Student: The target is a Nif11 domain-containing protein from Bacillota, or possibly one domain of it. Its sequence is: MDIKKSIEELVDKIKNDKELRDNFTKDPVATVEKLLGVDLPEEQINQIVDAIKAKISLDKISSFFQK

The binder is a nanobody, starting as: QVQLVESGGGLVQAGGSLRLSCAVSGRTDNVEVLGWFRQAPGKEREFVAGIYVTWGTAYVADSAKGRFTISRDNAKNSVYLQMDSLKPEDTALYYCAAMEGSSDGYYSYDDAPIYWGQGTQVTVSS

Where does it sit?

Tutor: On a mostly helical surface. Binder framework residues F37 and F47, with CDR3, cover target I61, F64, F65 and K67. CDR2 meets target F24, K53, I56 and S57, while binder E32 forms a salt bridge with target K60. Numbering is sequential along each chain, not an antibody scheme. All structures and binding changes here are computed predictions, not observations.

Student: Assume G105→I is introduced into the binder. Is binding predicted to drop?

Tutor: No, it's predicted to stay level. This CDR3 glycine only grazes target R21, and isoleucine finds no lasting partner. Binder A112 loses its backbone hydrogen bond to target K67. The starting design remains our baseline, the best so far.

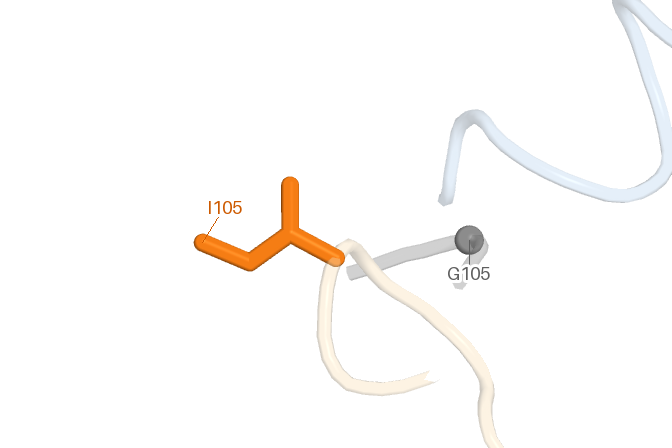
G105→I, with the old binder overlaid on the new pose: old side chain gray, new orange, and target residues blue, though none is near enough to appear here. Throughout, dashed lines are the polar contacts of just the one model drawn; some don't hold up in repeat predictions, and the text doesn't count them.

Student: Could T54→F/W55→F/Y106→S/D111→N boost binding?

Tutor: Yes, a boost is predicted, and this mutant becomes the baseline. In CDR2, F54 rests against target T25, which threonine only brushed, and F55 keeps tryptophan's contacts with target F24, K53 and I56. In CDR3, S106 and N111 hardly engage, but G105 and Y107 gain hydrogen bonds to target R21 and D59, respectively. The binder's E32 salt bridge and A112 hydrogen bond disappear. No single substitution can take the credit.

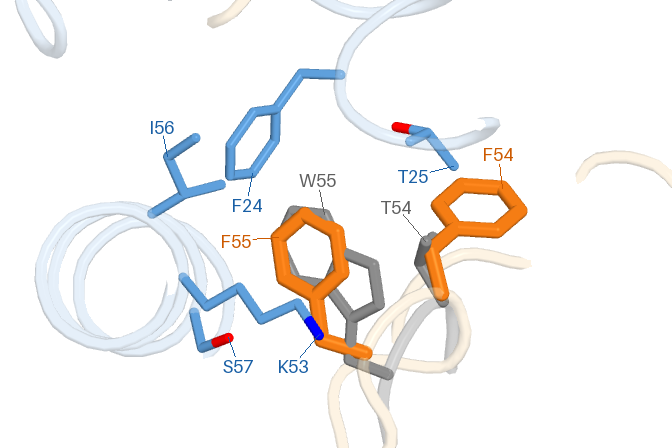
T54→F/W55→F beside target F24, T25, K53 and I56.

Student: True or false: F55→D would boost affinity.

Tutor: False; predicted affinity falls sharply, and no reliable pose emerges. Binder F55 lies against target F24, K53 and I56, so a short, charged aspartate probably leaves that largely nonpolar patch uncovered and is costly to bury.

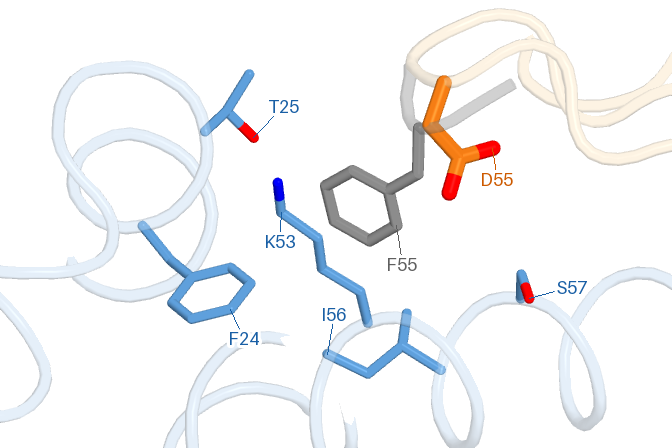
F55→D with target F24, K53 and I56.

Student: Does binding get worse or better with Y107→G?

Tutor: Neither, by prediction, so the baseline stays. The CDR3 tyrosine touches target K15, R21, D59 and K60, and glycine keeps none of that. Binder E32 gains salt bridges to target R21 and K60, which may compensate. A residue with many contacts can still be dispensable.

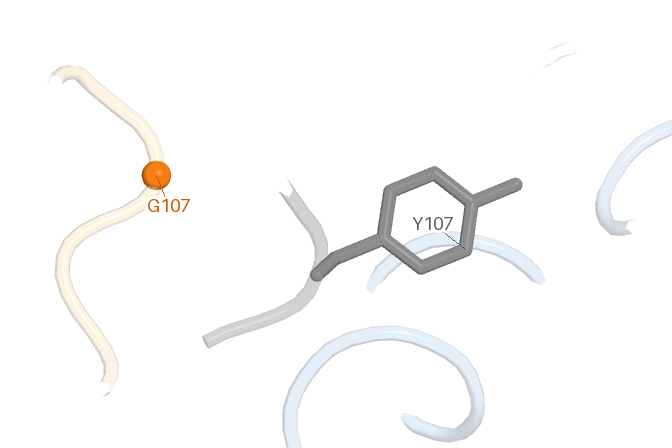
Y107→G, with the old binder overlaid on the new pose and no target residue near enough to draw.

Student: Evaluate I114→D: better binder, worse binder, or equivalent?

Tutor: A worse binder, as modelled. This CDR3 isoleucine leans on target F64 and K67. Aspartate holds neither, despite the lysine's opposite charge, and binder Y109 loses its packing too. Nonpolar contact seems more useful here than charge.

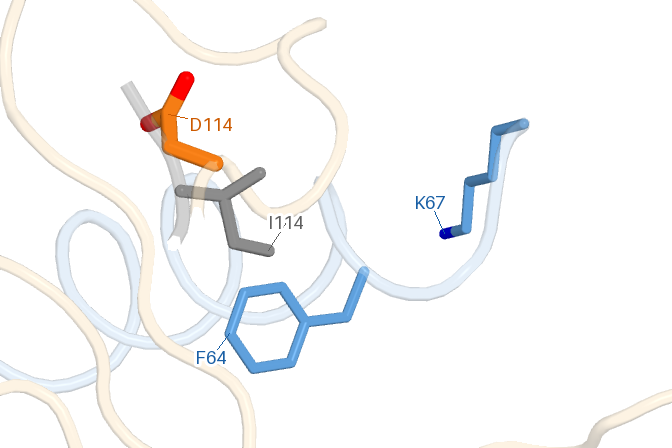
I114→D beside target F64 and K67.

Student: How does F55→Y change affinity?

Tutor: It's predicted to lower it. Tyrosine still meets target F24, K53 and I56, so the contacts don't explain the loss. Perhaps its hydroxyl is poorly accommodated in that patch.

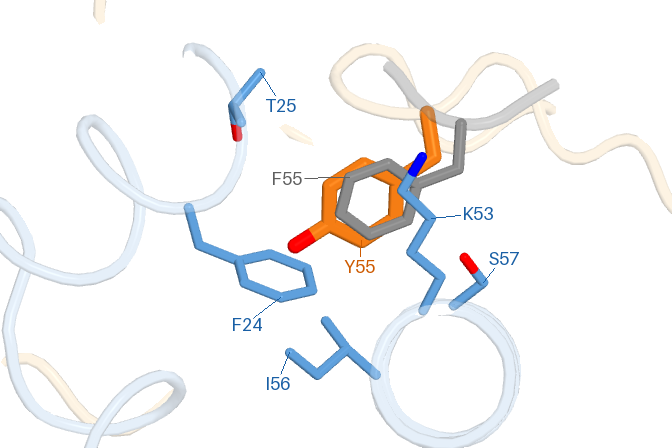
F55→Y against target F24, K53 and I56.

Student: Assume S106→G is introduced. Is binding predicted to drop?

Tutor: Yes, it's predicted to drop. Serine only skims target R21, and glycine skims K15 and N16. However, neighbouring binder Y107 trades target R21 and D59 for N16, suggesting that the more flexible glycine lets CDR3 settle differently.

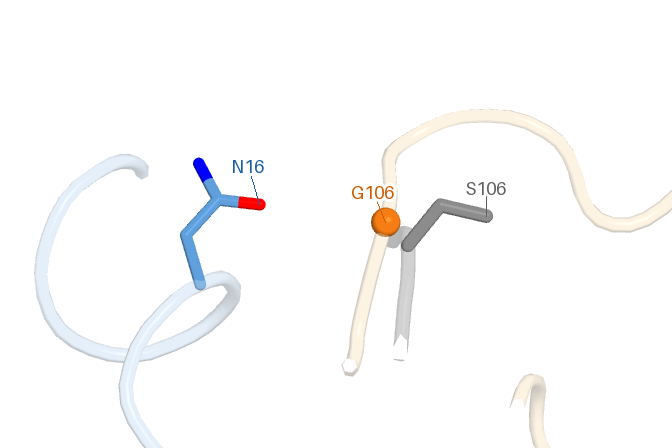
S106→G near target N16, with the old binder overlaid on the new pose.

Student: Could G50→H/F55→L/G105→D/Y109→N boost binding?

Tutor: No, predicted binding is far weaker, with no dependable pose. In the baseline, binder G50 lies near target I61, G105 bonds to target R21, and F55 and Y109 supply packing. Replacing the glycines might crowd or strain the loops, but the substitutions' effects can't be separated.

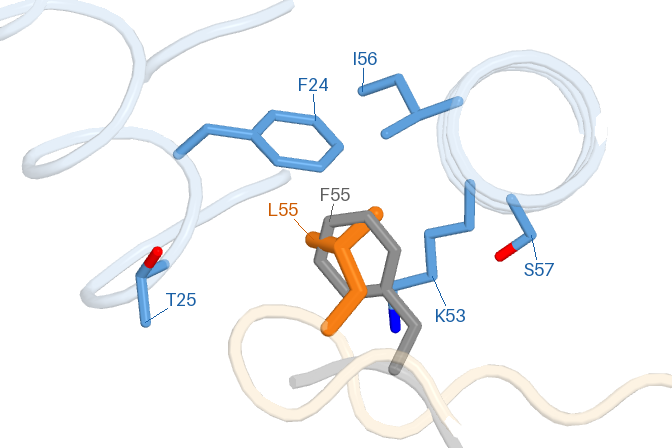
F55→L with target F24, K53 and I56.

Student: True or false: Y52→M/F54→Y/F55→Y/Y107→Q would boost affinity.

Tutor: False; computed affinity drops steeply, and the binder can't be placed with confidence. All these positions present rings to the target, with binder Y52 covering target I56, S57, K60 and I61. F55→Y is unfavorable alone, and the other changes may compound it.

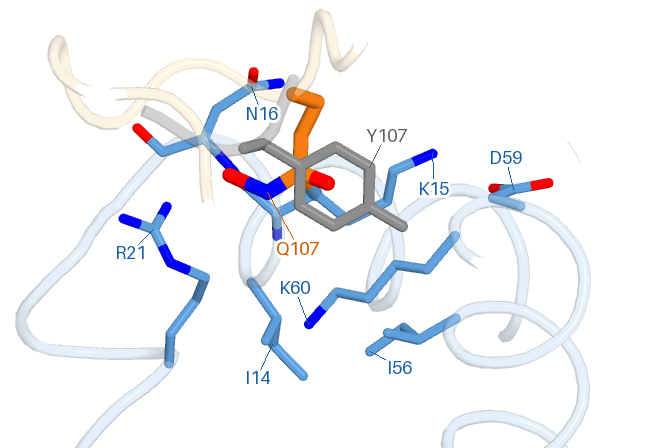
Y107→Q among target K15, R21, D59 and K60.

Student: Can you tell me whether binding gets worse or better with I51→F/F55→L/G105→R/Y107→R?

Tutor: Worse, the prediction says. L55 retains phenylalanine's partners, but F51 and both arginines make no stable contact, and the hydrogen bonds from binder positions 105 and 107 vanish. Positive charges may be unwelcome near target K15, R21 and K60, though this mutant doesn't isolate that.

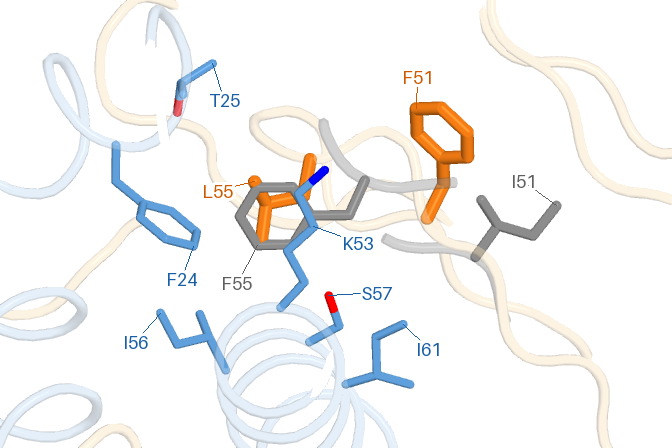
I51→F/F55→L with target F24, K53, I56 and I61.

Student: Evaluate Y109→N: better, worse, or equivalent?

Tutor: A better binder by prediction, and the new baseline. The CDR3 tyrosine rests on target K60 and S63. Asparagine keeps S63, hydrogen-bonds to K60 and makes a backbone hydrogen bond to K67. Binder E32 also regains its salt bridge with target K60. A compact amide seems to suit this polar stretch.

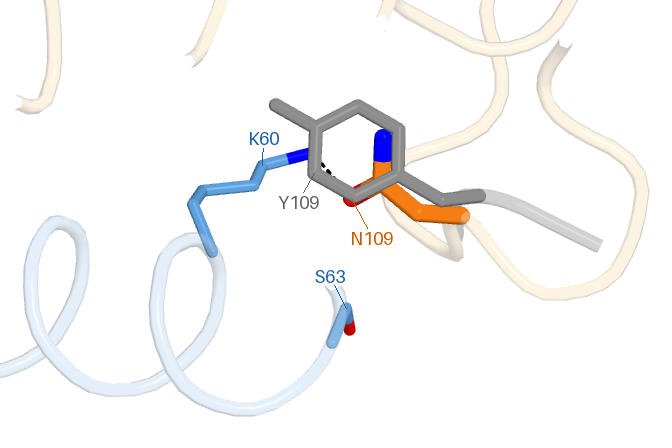
Y109→N beside target K60 and S63.

Student: How does T57→I/M99→Q/S106→Y/N109→Y change affinity?

Tutor: It's expected to lower it. In CDR2, I57 reaches target K53 but gives up threonine's hydrogen bond to target S57. In CDR3, Q99 keeps target F64 but loses S63 and K67, and neither new tyrosine holds the target. Undoing the favorable N109 probably contributes.

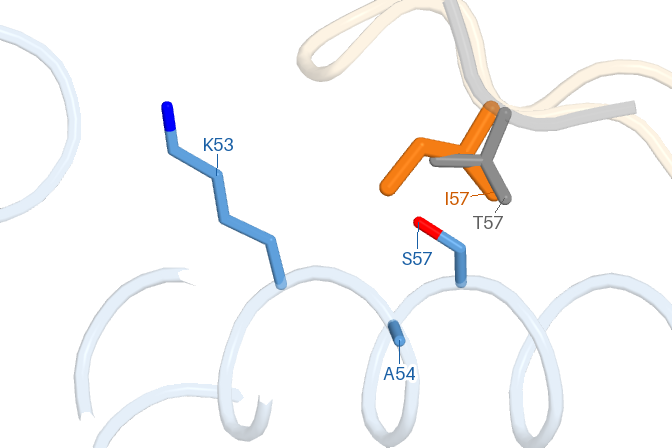
T57→I near target K53, A54 and S57.

Student: Assume T57→V/Y59→S/S108→N/I114→V is introduced. Is binding predicted to drop?

Tutor: No, it's predicted to rise, making this the baseline. V57 touches target S57 without the hydrogen bond. S59 in CDR2 keeps only target I61, V114 keeps only target K67, and position 108 still has no stable contact. Binder F37 gains target F65. Smaller side chains may let the framework settle closer, but the mostly reduced contacts don't clearly explain the gain.

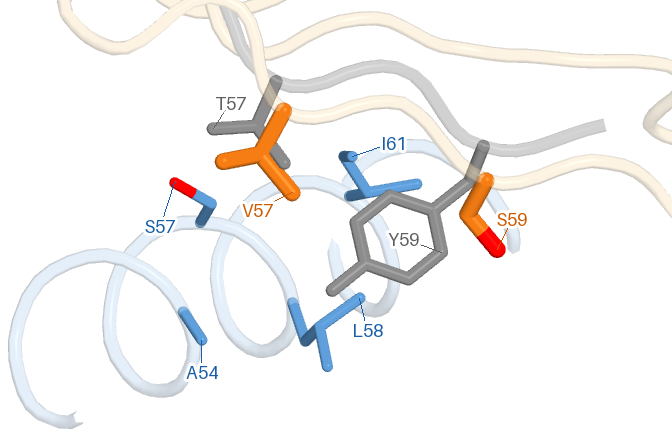
T57→V/Y59→S with target A54, S57, L58 and I61.

Student: Could V57→L boost binding?

Tutor: No, modelled binding stays level, so valine stays. Leucine keeps target S57 and also reaches K53. There appears to be room for a longer side chain, but little reward.

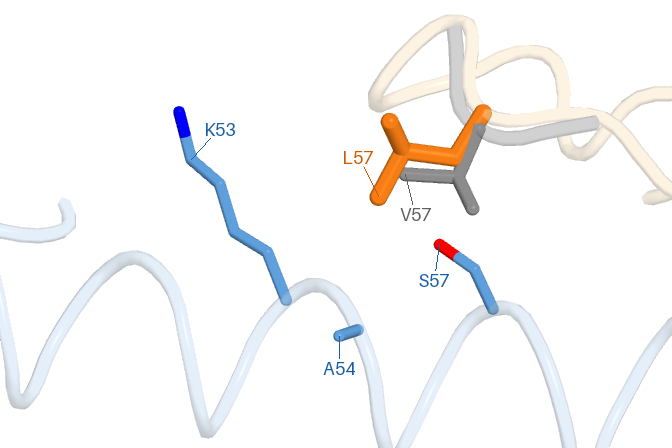
V57→L beside target K53, A54 and S57.

Student: True or false: Y107→W would boost affinity.

Tutor: False; predicted affinity goes down. Tryptophan preserves tyrosine's contacts, but binder E32 loses packing against target K60, and binder D110 loses its backbone hydrogen bond to target K67. Since glycine is tolerated in an earlier baseline, extra bulk disturbing the neighbours is a plausible cause.

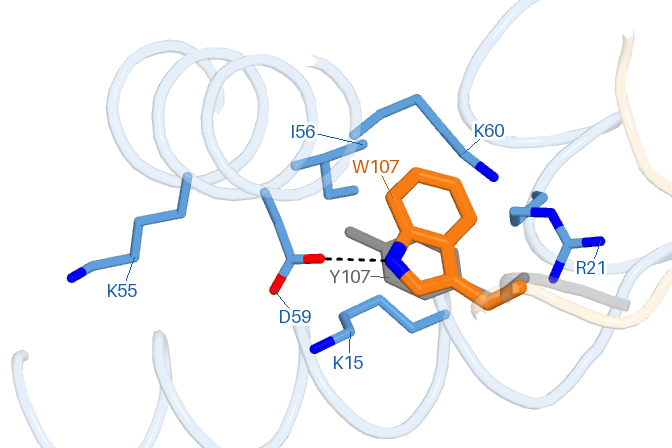
Y107→W among target K15, R21, I56, D59 and K60.

Student: Does binding get worse or better with A97→V?

Tutor: Far worse, as computed. Either residue, at the base of CDR3, touches target F64. Some contacts form elsewhere, but binder M99 loses target S63, and binder Y107 loses its hydrogen bond to target D59. The fit around F64 may be too tight for a branched side chain.

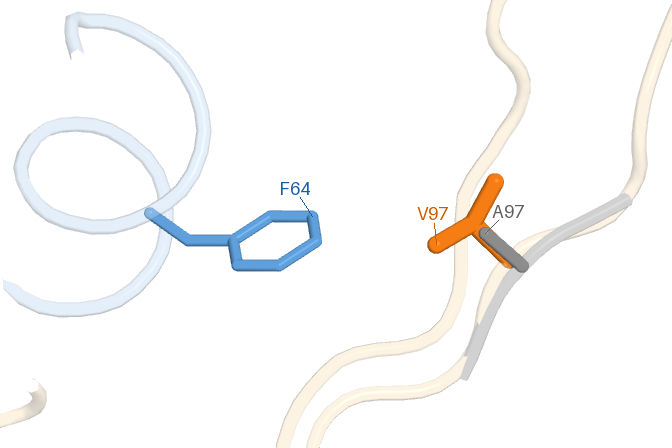
A97→V against target F64.

Student: Evaluate N109→Y: better, worse, or equivalent?

Tutor: A much worse binder, by prediction. Tyrosine keeps asparagine's contacts with target K60, S63 and K67, so those don't explain it. Packing is lost between binder E32 and target K60, and between binder F37 and target F65, hinting that the ring hinders the wider fit.

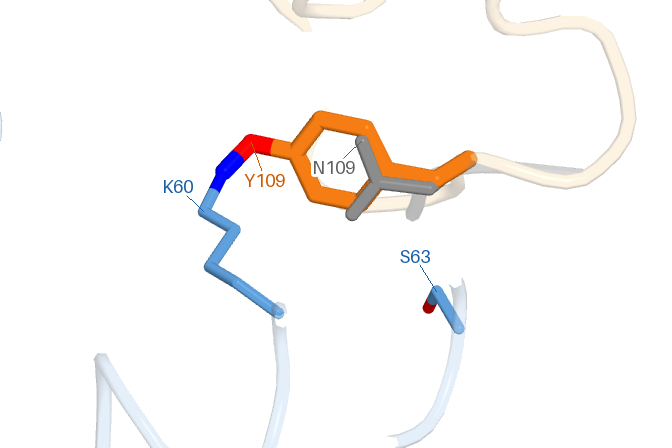
N109→Y beside target K60 and S63.

Student: How does E32→H/Y52→L/G105→T/S106→T change affinity?

Tutor: It's predicted to lower it greatly, and the pose changes. H32 in CDR1 lacks the salt bridge to target K60, L52 moves to target A51, A54, K55 and L58, and the threonines make only glancing contact. Losing a charge pair, a ring and G105's hydrogen bond together may unseat the binder.

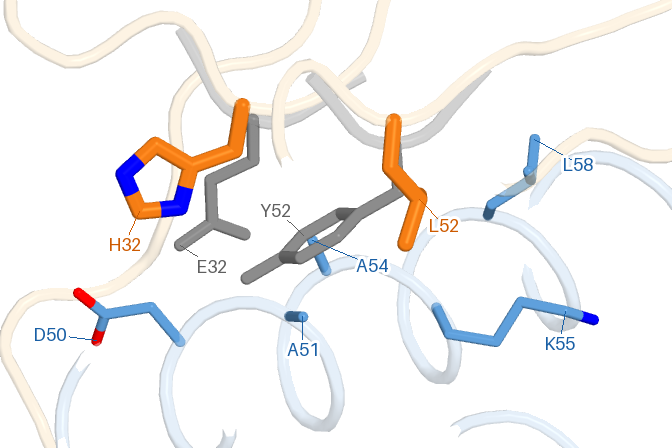
E32→H/Y52→L near target D50, A51, A54, K55 and L58, with the old binder overlaid on the new pose.

Student: Assume F55→W/V57→P/S106→Y/N109→Y is introduced. Is binding predicted to drop?

Tutor: Yes, it's predicted to drop a long way. W55 adds hydrogen bonds to target S57 and the K53 backbone, while P57 and Y109 keep their predecessors' contacts. Yet Y106 finds no partner, and binder G105 and Y107 lose their hydrogen bonds to target R21 and D59. N109→Y, very damaging alone, could account for much of this.

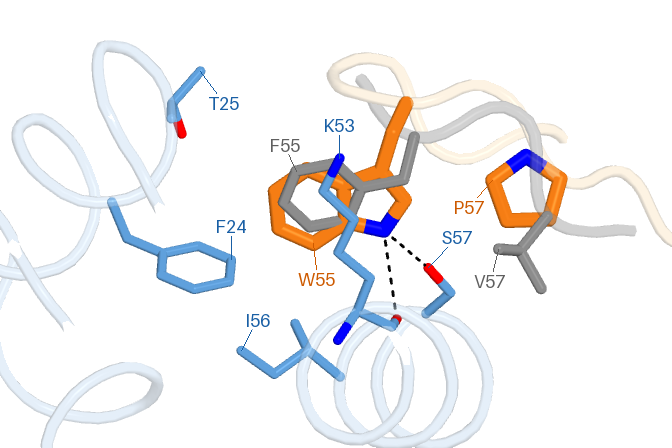
F55→W/V57→P with target F24, K53, I56 and S57.

Student: Which design comes out best?

Tutor: The one carrying T54→F/W55→F/T57→V/Y59→S/Y106→S/S108→N/Y109→N/D111→N/I114→V. It's predicted to bind far better than the start, with a confidently modelled interface. Its sequence is: QVQLVESGGGLVQAGGSLRLSCAVSGRTDNVEVLGWFRQAPGKEREFVAGIYVFFGVASVADSAKGRFTISRDNAKNSVYLQMDSLKPEDTALYYCAAMEGSSDGSYNNDNAPVYWGQGTQVTVSS

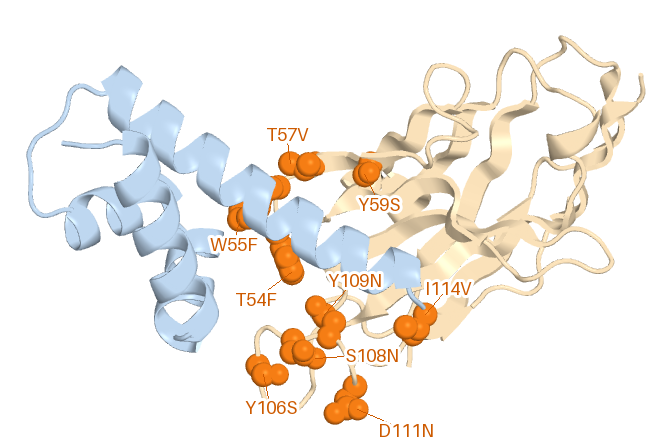
The whole final complex, target pale blue and binder pale orange, with side chains that differ from the start as orange spheres.

Student: What does this target want from a binder?

Tutor: The predictions favor nonpolar cover for two patches. Target I61, F64 and F65 take binder V33, F37, F47, M99 and a small A97. Target F24, T25, K53 and I56 take binder F55, where phenylalanine beats tyrosine and aspartate, flanked by the rings of Y52 and F54.

Around target K60, S63 and K67, they favor polar partners: an acidic binder E32, backbone bonding from D110 and, best supported, asparagine rather than tyrosine at 109. Binder position 106 prefers serine to glycine, 114 suits a nonpolar side chain, and 57 accepts valine or leucine. Binder Y107 makes broad contact, though its ring appears dispensable.

They argue against aspartate at binder positions 55 and 114, and against extra bulk at 97, 107 and 109, even when the larger residue keeps every local contact.